# Redesigning an antibody Fv against a staphylococcal SH3 domain-containing protein

The starting design is an antibody Fv set against an SH3 domain-containing protein from Staphylococcus. Every structure and outcome here is computed, and none rests on a binding measurement.

Target sequence: MQVWKEGPFRIKGNEAGKLQPGTTINYDEVMLQDGHVWVGYDSFEGERLYLPVREWNGVAPPNHGVGYL

Starting design: VH: QVQLVESGGGVVQPGRSLRLSCAASGFTFSDYVMHWVRQAPGKGLEWVAVIGRSGKWKYYADSVKGRFTISRDNSKNTLYLQMNSLRAEDTAVYYCARQGEPSGPLRRTFQIWGQGTMVTVSS VL: DIQMTQSPSTLSASVGDRVTITCRASQSVNNRLAWYQQKPGKAPKLLIYKASNLQSGVPLRFSGSGSGTEFTLTISSLQPDDFATYYCQQSFSSYTFGQGTKVEIK

Folding the sequences together gives this model.
């Protein structure tokens, strides 16, 4: 799963690497961008990363939680 | 002292082009995501565009997409806005703004602003 | 886009008054809301981030509250320096500002 580094933008040049299938993350920020729900989280090394988790369906997830890949 | 100074505004006819500059000083410019925000006379604030720290990615408001290009030169500590196909509704004061640090609590908030440069599009 | 609607558009108040400005979002923005102060001919100045956190150097008479779709900026005792226009700004989905609230001398 591709993760993004400087905001919830799925744009070439904003890539920050990939998470393996089955990885979980602890997120603390939710955003809506370009029809998708995004979560923001801090990596183990302290880098702020962003991950699109689902299409927007009219209801935001909780402001914090666990994301599954 | 942290400072942003815009320049390049002026009066132009519709359909013409203009390039704005924003000179940064007092901080490590290449560490920050940068924005343009505009304000029409007597009106509120409107976000225009954002550019990543290295300049490799950019994102635009729908109202300017395809006409404006945000760019930066980190060696000159300067942010740019190329405005093409200008319209009367683009008339505004244009501010450059520094986003807060990516891992900080201000990370999607406009902490530092320039004083603005006026663009007037009229025939 | 998420529309941000401020009320009132203009507010007349006297020094010492308690002032409350409301910002309503067209959909939930969680706590991704900031407040700015702008004086005529000047750039905006950040006051509040994440709905309720006071920016460094901002007087304690300013406070923010709310989450989801409704937010308030409160000035507990209005001072002469506080006559200005105030904007809310969401960053949940891109960046959208409210239309502003002008605070004037009564």

Binder residues are marked HC (heavy chain) or LC (light chain) and numbered sequentially along each chain. Unmarked residues belong to the target.

CDR-H2 covers E6 through N14 and reaches Q33 and D34. CDR-L3 lies along the V30 to Q33 strand, CDR-H3 spans P8, E29, M31, G46 and R48, and CDR-L1 meets E29 and N63. Each round mutates the working design, the best so far, which is replaced only when a variant is predicted to improve on it.

## Round 1

HC S103->R + LC R32->I alters a CDR-H3 hydrogen bond donor to the G46 backbone and a CDR-L1 salt bridge partner of E29. The pair is likely neutral for binding.

HC R103 keeps the hydrogen bond and adds contact with D42 and R48, while LC I32 only grazes V30 and N63. Bonds around E6 also rearrange. Gains and losses may cancel, and neither mutation is kept.

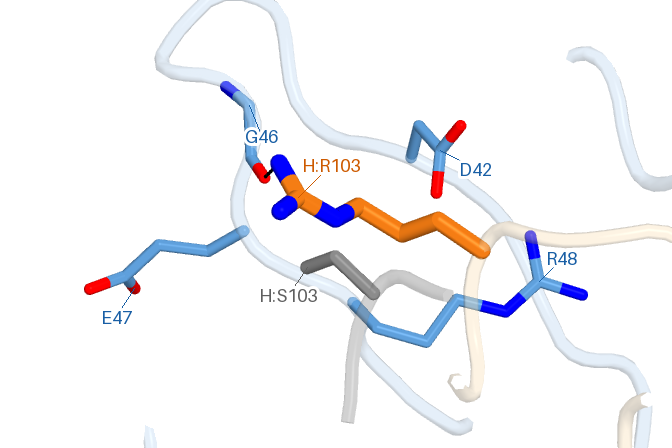
HC S103->R near D42, G46 and R48, with the old side chain gray, the new one orange and target residues blue. Only one of the repeated predictions is pictured each time, with dashes for its possible hydrogen bonds; some don't hold up in repeat predictions, and the text doesn't count them.

## Round 2

HC W57->F + HC S103->Y again changes the G46 contact, along with a CDR-H2 tryptophan that hydrogen-bonds to E6 and N14 and rests against F9, I11 and G13. Predicted binding goes down.

No reliable pose emerges. Phenylalanine lacks the indole NH and some of its surface, which may matter, though the tyrosine could also be responsible.

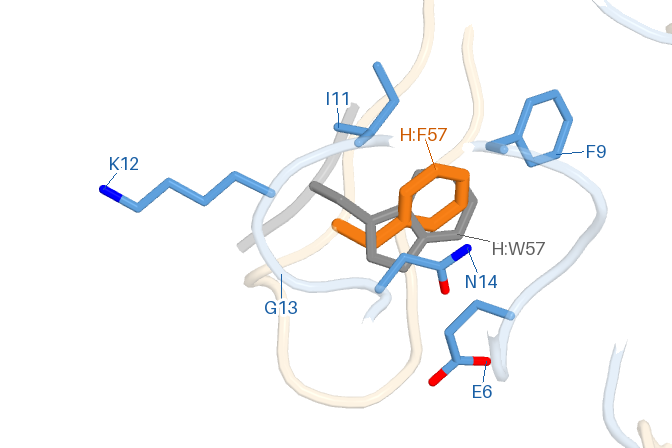
HC W57->F beside E6, F9, I11 and N14.

## Round 3

In HC V33->F + LC F92->A, the CDR-H1 valine touches E6, and the CDR-L3 phenylalanine covers V30, M31 and L32, pairing backbones with L32. The variant is modelled as a far worse binder.

Its placement is uncertain. Alanine would leave a hydrophobic patch uncovered, and a ring at HC 33 might crowd E6.

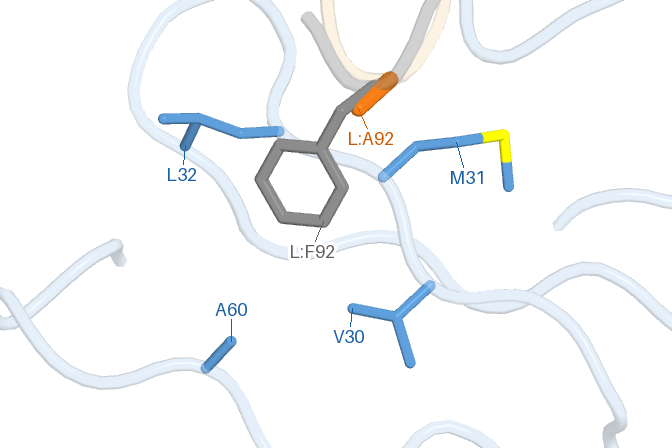
LC F92->A laid onto the earlier pose, near V30, M31 and L32.

## Round 4

HC R107->L + LC S94->T replaces a CDR-H3 arginine that salt-bridges E29 and lies against R48, and a CDR-L3 serine whose backbone bonds to Q33. This mutant is expected to bind less tightly.

The pose changes, and neither new residue holds a steady contact. Pairing with E29 may be worth more than relieving the like-charge approach to R48.

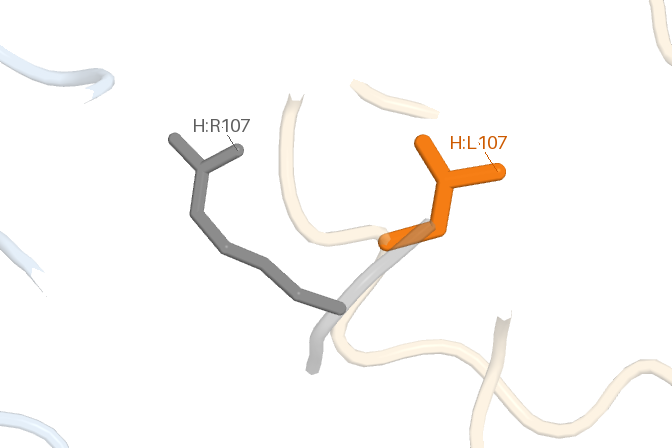
HC R107->L, with the old binder laid onto the new pose and no target residue close enough to draw.

## Round 5

HC R53->K + HC S103->K changes the serine at G46 and a CDR-H2 arginine that holds E6 by packing, a backbone hydrogen bond and a salt bridge. The prediction is improved binding.

HC K53 retains all but the salt bridge. HC K103 bonds to the G46 backbone and also leans against that residue, so its longer reach may help, although the two effects cannot be separated. Both lysines enter the working design.

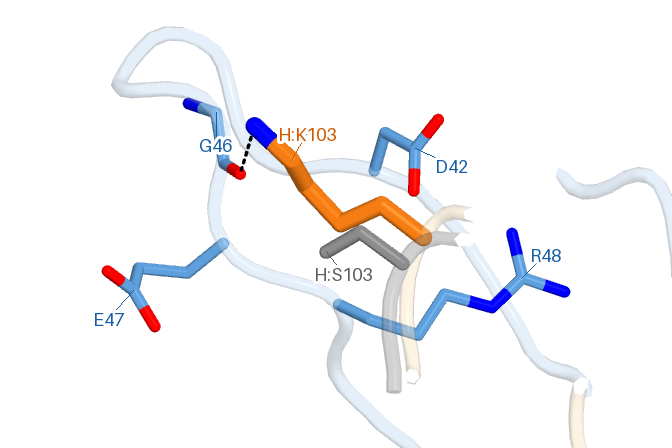
HC S103->K near D42, G46 and R48.

## Round 6

HC R108->E + LC S93->E concerns a CDR-H3 arginine that touches P8 and M31 and now salt-bridges E29, and a CDR-L3 serine that contacts L32 and bonds to its backbone. The pair is likely very detrimental to binding.

The complex has no dependable pose. Both mutations bring negative charge toward a strand already carrying D28 and E29, so repulsion is plausible.

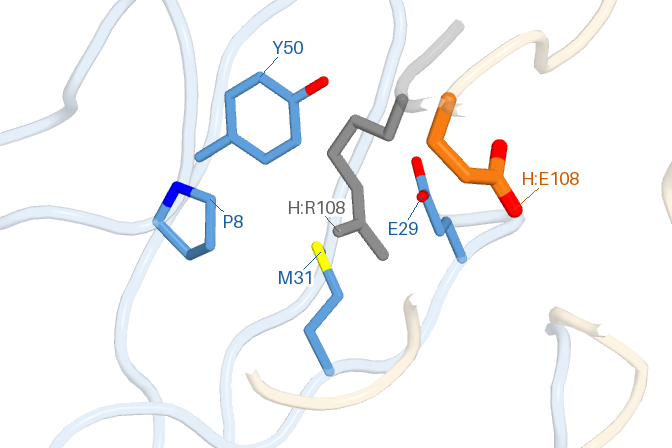
HC R108->E laid onto the earlier pose, near P8, E29 and M31.

## Round 7

LC N30->Q + LC F92->M changes the CDR-L1 asparagine bonded to N63 and the ring over V30, M31 and L32. Computed binding goes up.

LC Q30 still touches N63 but bonds to the P61 backbone. LC M92 gives up M31 while keeping V30, L32 and the backbone pairing, and LC R32 gains a bond to the D28 backbone. A flexible hydrophobic side chain may let the light chain settle better. Both mutations are carried forward.

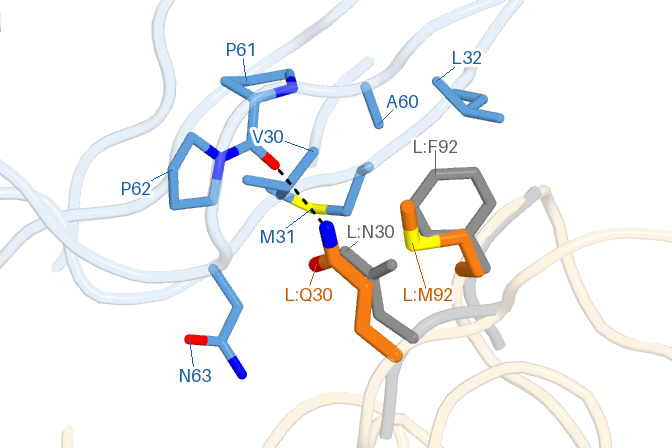
LC F92->M + LC N30->Q among V30, L32, P61 and N63.

## Round 8

HC W57->Y + HC K103->S replaces the tryptophan spanning E6 to N14 and the lysine now resting against D42 and G46. The model makes this a much worse binder.

The pose shifts. HC Y57 bonds to E6 but sits by K5 and E47, away from F9, I11 and N14, and HC S103 only brushes D42. HC Y59 loses I11 and its bond to D34. Since the starting pose tolerated the serine, the missing indole is the likelier cause of the shift.

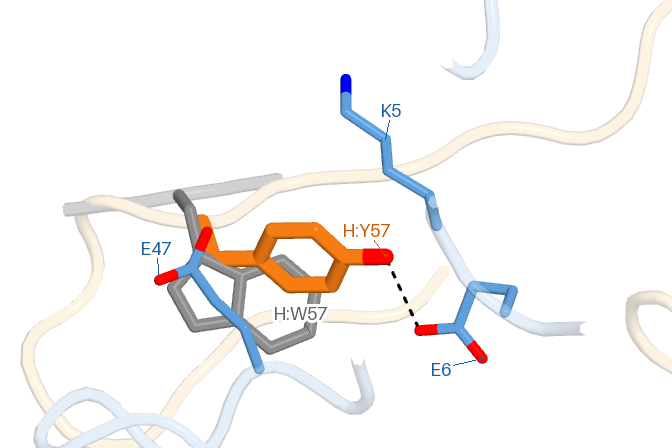
HC W57->Y near K5, E6 and E47, with the old binder laid onto the new pose.

## Round 9

HC Q99->R + LC S94->M alters a CDR-H3 glutamine with no lasting target contact and the serine hydrogen-bonded to Q33. The mutant should, by prediction, bind more avidly.

LC M94 trades those bonds for packing against F9 and Q33, while HC R99 just reaches E6. HC R108 exchanges its P8 contact for packing against E29. Burying F9 and placing positive charge near E6 could each contribute. Both mutations join the working design.

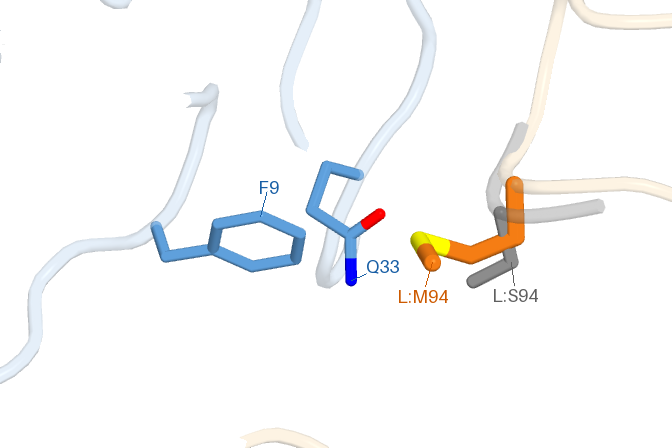
LC S94->M beside F9 and Q33.

## Round 10

HC Y59->L + HC K103->L changes a CDR-H2 tyrosine that touches F9 and bonds to Q33 and D34, and the lysine at D42 and G46. The computed result is severely impaired binding.

No convincing arrangement is found. Leucine side chains cannot form hydrogen bonds, so both sites probably leave polar partners unsatisfied.

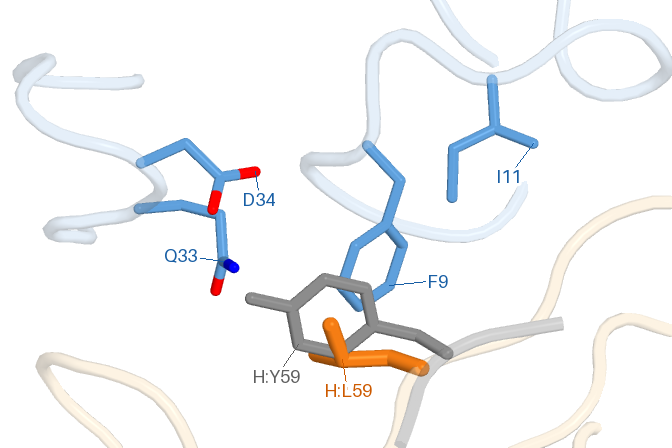
HC Y59->L laid onto the earlier pose, near F9, Q33 and D34.

## Round 11

HC P102->M + HC K103->R replaces the CDR-H3 proline against R48 and the neighboring lysine bonded to G46. The pair is likely to leave binding about the same.

HC M102 extends to E6 and Y50 as well as R48. HC R103 keeps G46 but loses D42. The wider contact brings no net gain, perhaps because removing proline loosens the loop, and the working design stands.

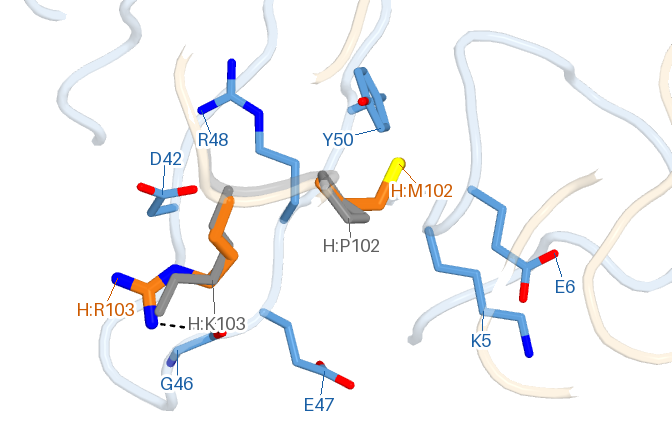
HC K103->R + HC P102->M near E6, G46, R48 and Y50.

## Round 12

LC Q30->F + LC S91->F puts rings in place of the glutamine at P61 and N63 and a CDR-L3 serine that skims M31. Predicted binding drops sharply.

LC F30 lies against A60 and N63 without the P61 bond, and LC F91 finds no stable target contact. Bulk at LC 91 may disturb the loop that carries the strand contacts.

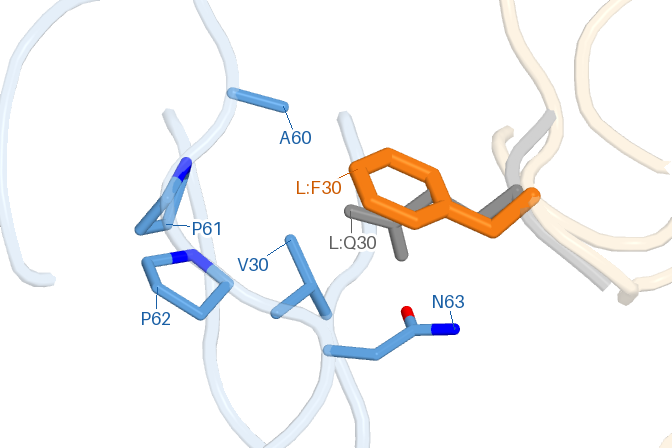
LC Q30->F near A60, P61 and N63.

## Round 13

HC K56->R + LC S93->D changes a CDR-H2 lysine at the fringe of K12 and G13, and the serine bonded to L32. The variant is modelled as a far poorer binder.

HC R56 stays peripheral, whereas LC D93 touches L32 but loses the hydrogen bond. Aspartate is the stronger suspect, because a carboxylate cannot replace a hydroxyl as a donor.

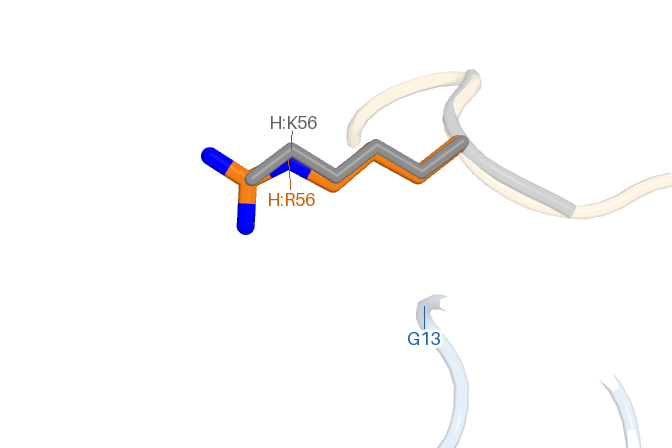
HC K56->R beside G13.

## Round 14

HC G52->T + HC W57->Y alters a CDR-H2 glycine in faint contact with E6 and the tryptophan against E6, F9, I11 and N14. This mutant is expected to bind far less avidly.

The model cannot place it with confidence. Threonine may crowd the loop, but every variant lacking the tryptophan has lost or shifted its pose, suggesting that smaller rings fit this site poorly.

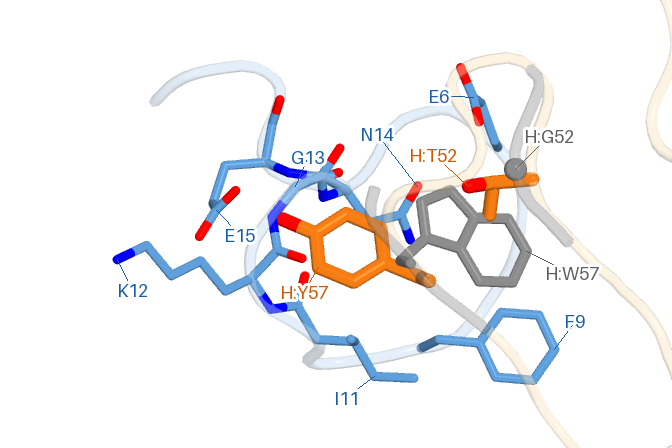
HC W57->Y + HC G52->T laid onto the earlier pose, near E6, F9, I11 and N14.

## Round 15

HC K53->R + LC Q30->N restores the starting residues where lysine meets E6 and glutamine meets P61 and N63. The prediction is impaired binding.

HC R53 regains the E6 salt bridge, LC N30 bonds to both P61 and N63, and LC N31 also bonds to N63. These added contacts do not explain the decline, though HC R53 does approach the like-charged K5.

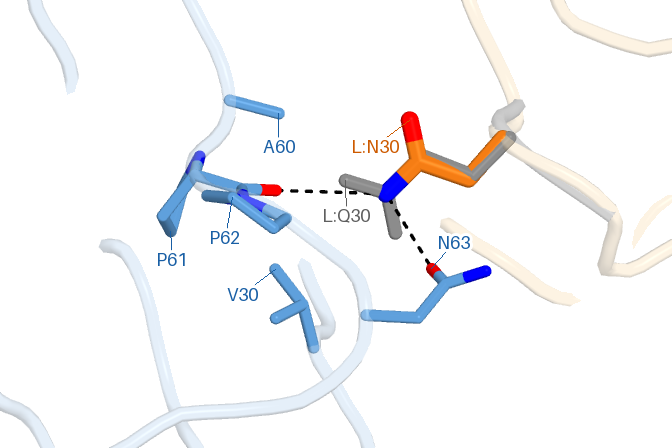
LC Q30->N near P61 and N63.

## Round 16

HC V33->K + HC Y59->K replaces the valine against E6 and the tyrosine linking F9, Q33 and D34. The pair is likely highly detrimental to binding.

No trustworthy pose results, although both lysines replace residues near acidic groups. Shape may matter more than charge at these positions.

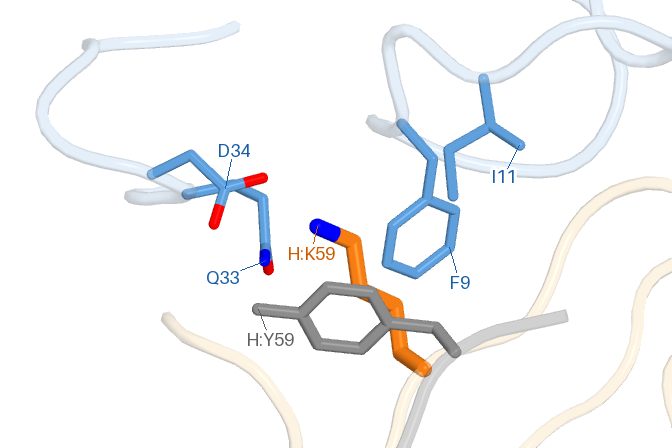
HC Y59->K laid onto the earlier pose, near F9, Q33 and D34.

## Round 17

LC S91->I + LC M94->Q changes the serine at the edge of M31 and the methionine against F9 and Q33. Computed binding falls steeply.

The binding mode is unresolved. Isoleucine may crowd LC 91, as suspected for phenylalanine, and glutamine offers F9 a less hydrophobic partner.

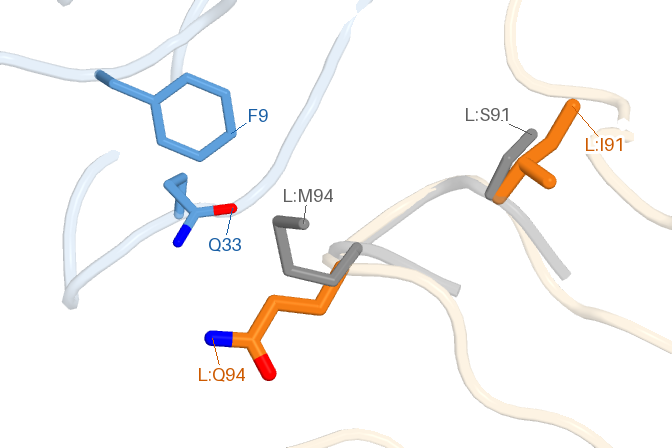
LC M94->Q + LC S91->I near F9 and Q33.

## Round 18

HC K103->I + LC S93->D replaces the residues bonded to the backbones of G46 and L32. The variant is predicted to be a much weaker binder.

Its pose is undetermined. Neither new side chain can donate a hydrogen bond, which fits the earlier results with leucine or tyrosine at HC 103 less neatly than those with acids at LC 93, since tyrosine does have a donor.

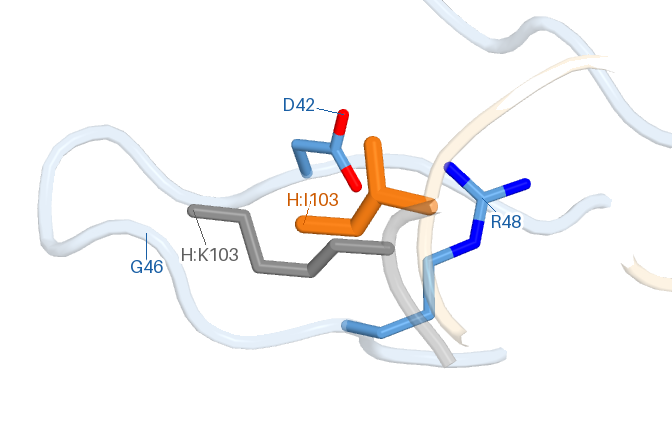
HC K103->I near D42, G46 and R48.

## What the target wants

The best design comes from round 9 and carries HC R53->K + HC Q99->R + HC S103->K + LC N30->Q + LC F92->M + LC S94->M. It has a confidently modelled interface and is predicted to bind far better than the start.

Final design: VH: QVQLVESGGGVVQPGRSLRLSCAASGFTFSDYVMHWVRQAPGKGLEWVAVIGKSGKWKYYADSVKGRFTISRDNSKNTLYLQMNSLRAEDTAVYYCARRGEPKGPLRRTFQIWGQGTMVTVSS VL: DIQMTQSPSTLSASVGDRVTITCRASQSVQNRLAWYQQKPGKAPKLLIYKASNLQSGVPLRFSGSGSGTEFTLTISSLQPDDFATYYCQQSMSMYTFGQGTKVEIK

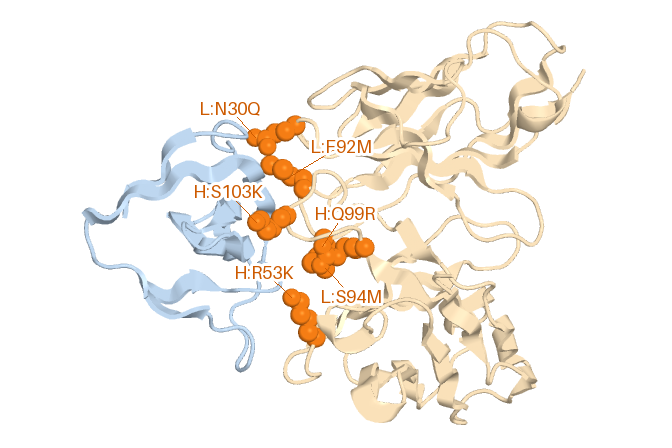
The final complex, with the target pale blue, the binder pale orange and side chains that differ from the start as orange spheres.

Mutations came in pairs, so individual preferences remain inferences. Around E6 to N14, the predictions favor HC W57 for packing and hydrogen bonding, supported by compact HC V33 and by HC K53. HC Y59 links F9 to Q33 and D34.

The acidic D28 and E29 suit the positive charges of HC R107 and HC R108. HC 103 does best as lysine reaching D42 and G46, with arginine apparently tolerated. Hydrophobic LC M92 and LC M94 cover V30, L32 and F9, LC S93 bonds to the L32 backbone, and LC Q30 reaches P61.

The predictions disfavor smaller rings at HC 57, loss of the HC 59 tyrosine, acids at LC 93 or HC 108, hydrophobic residues at HC 103 or HC 107, and bulk at HC 33 or LC 91.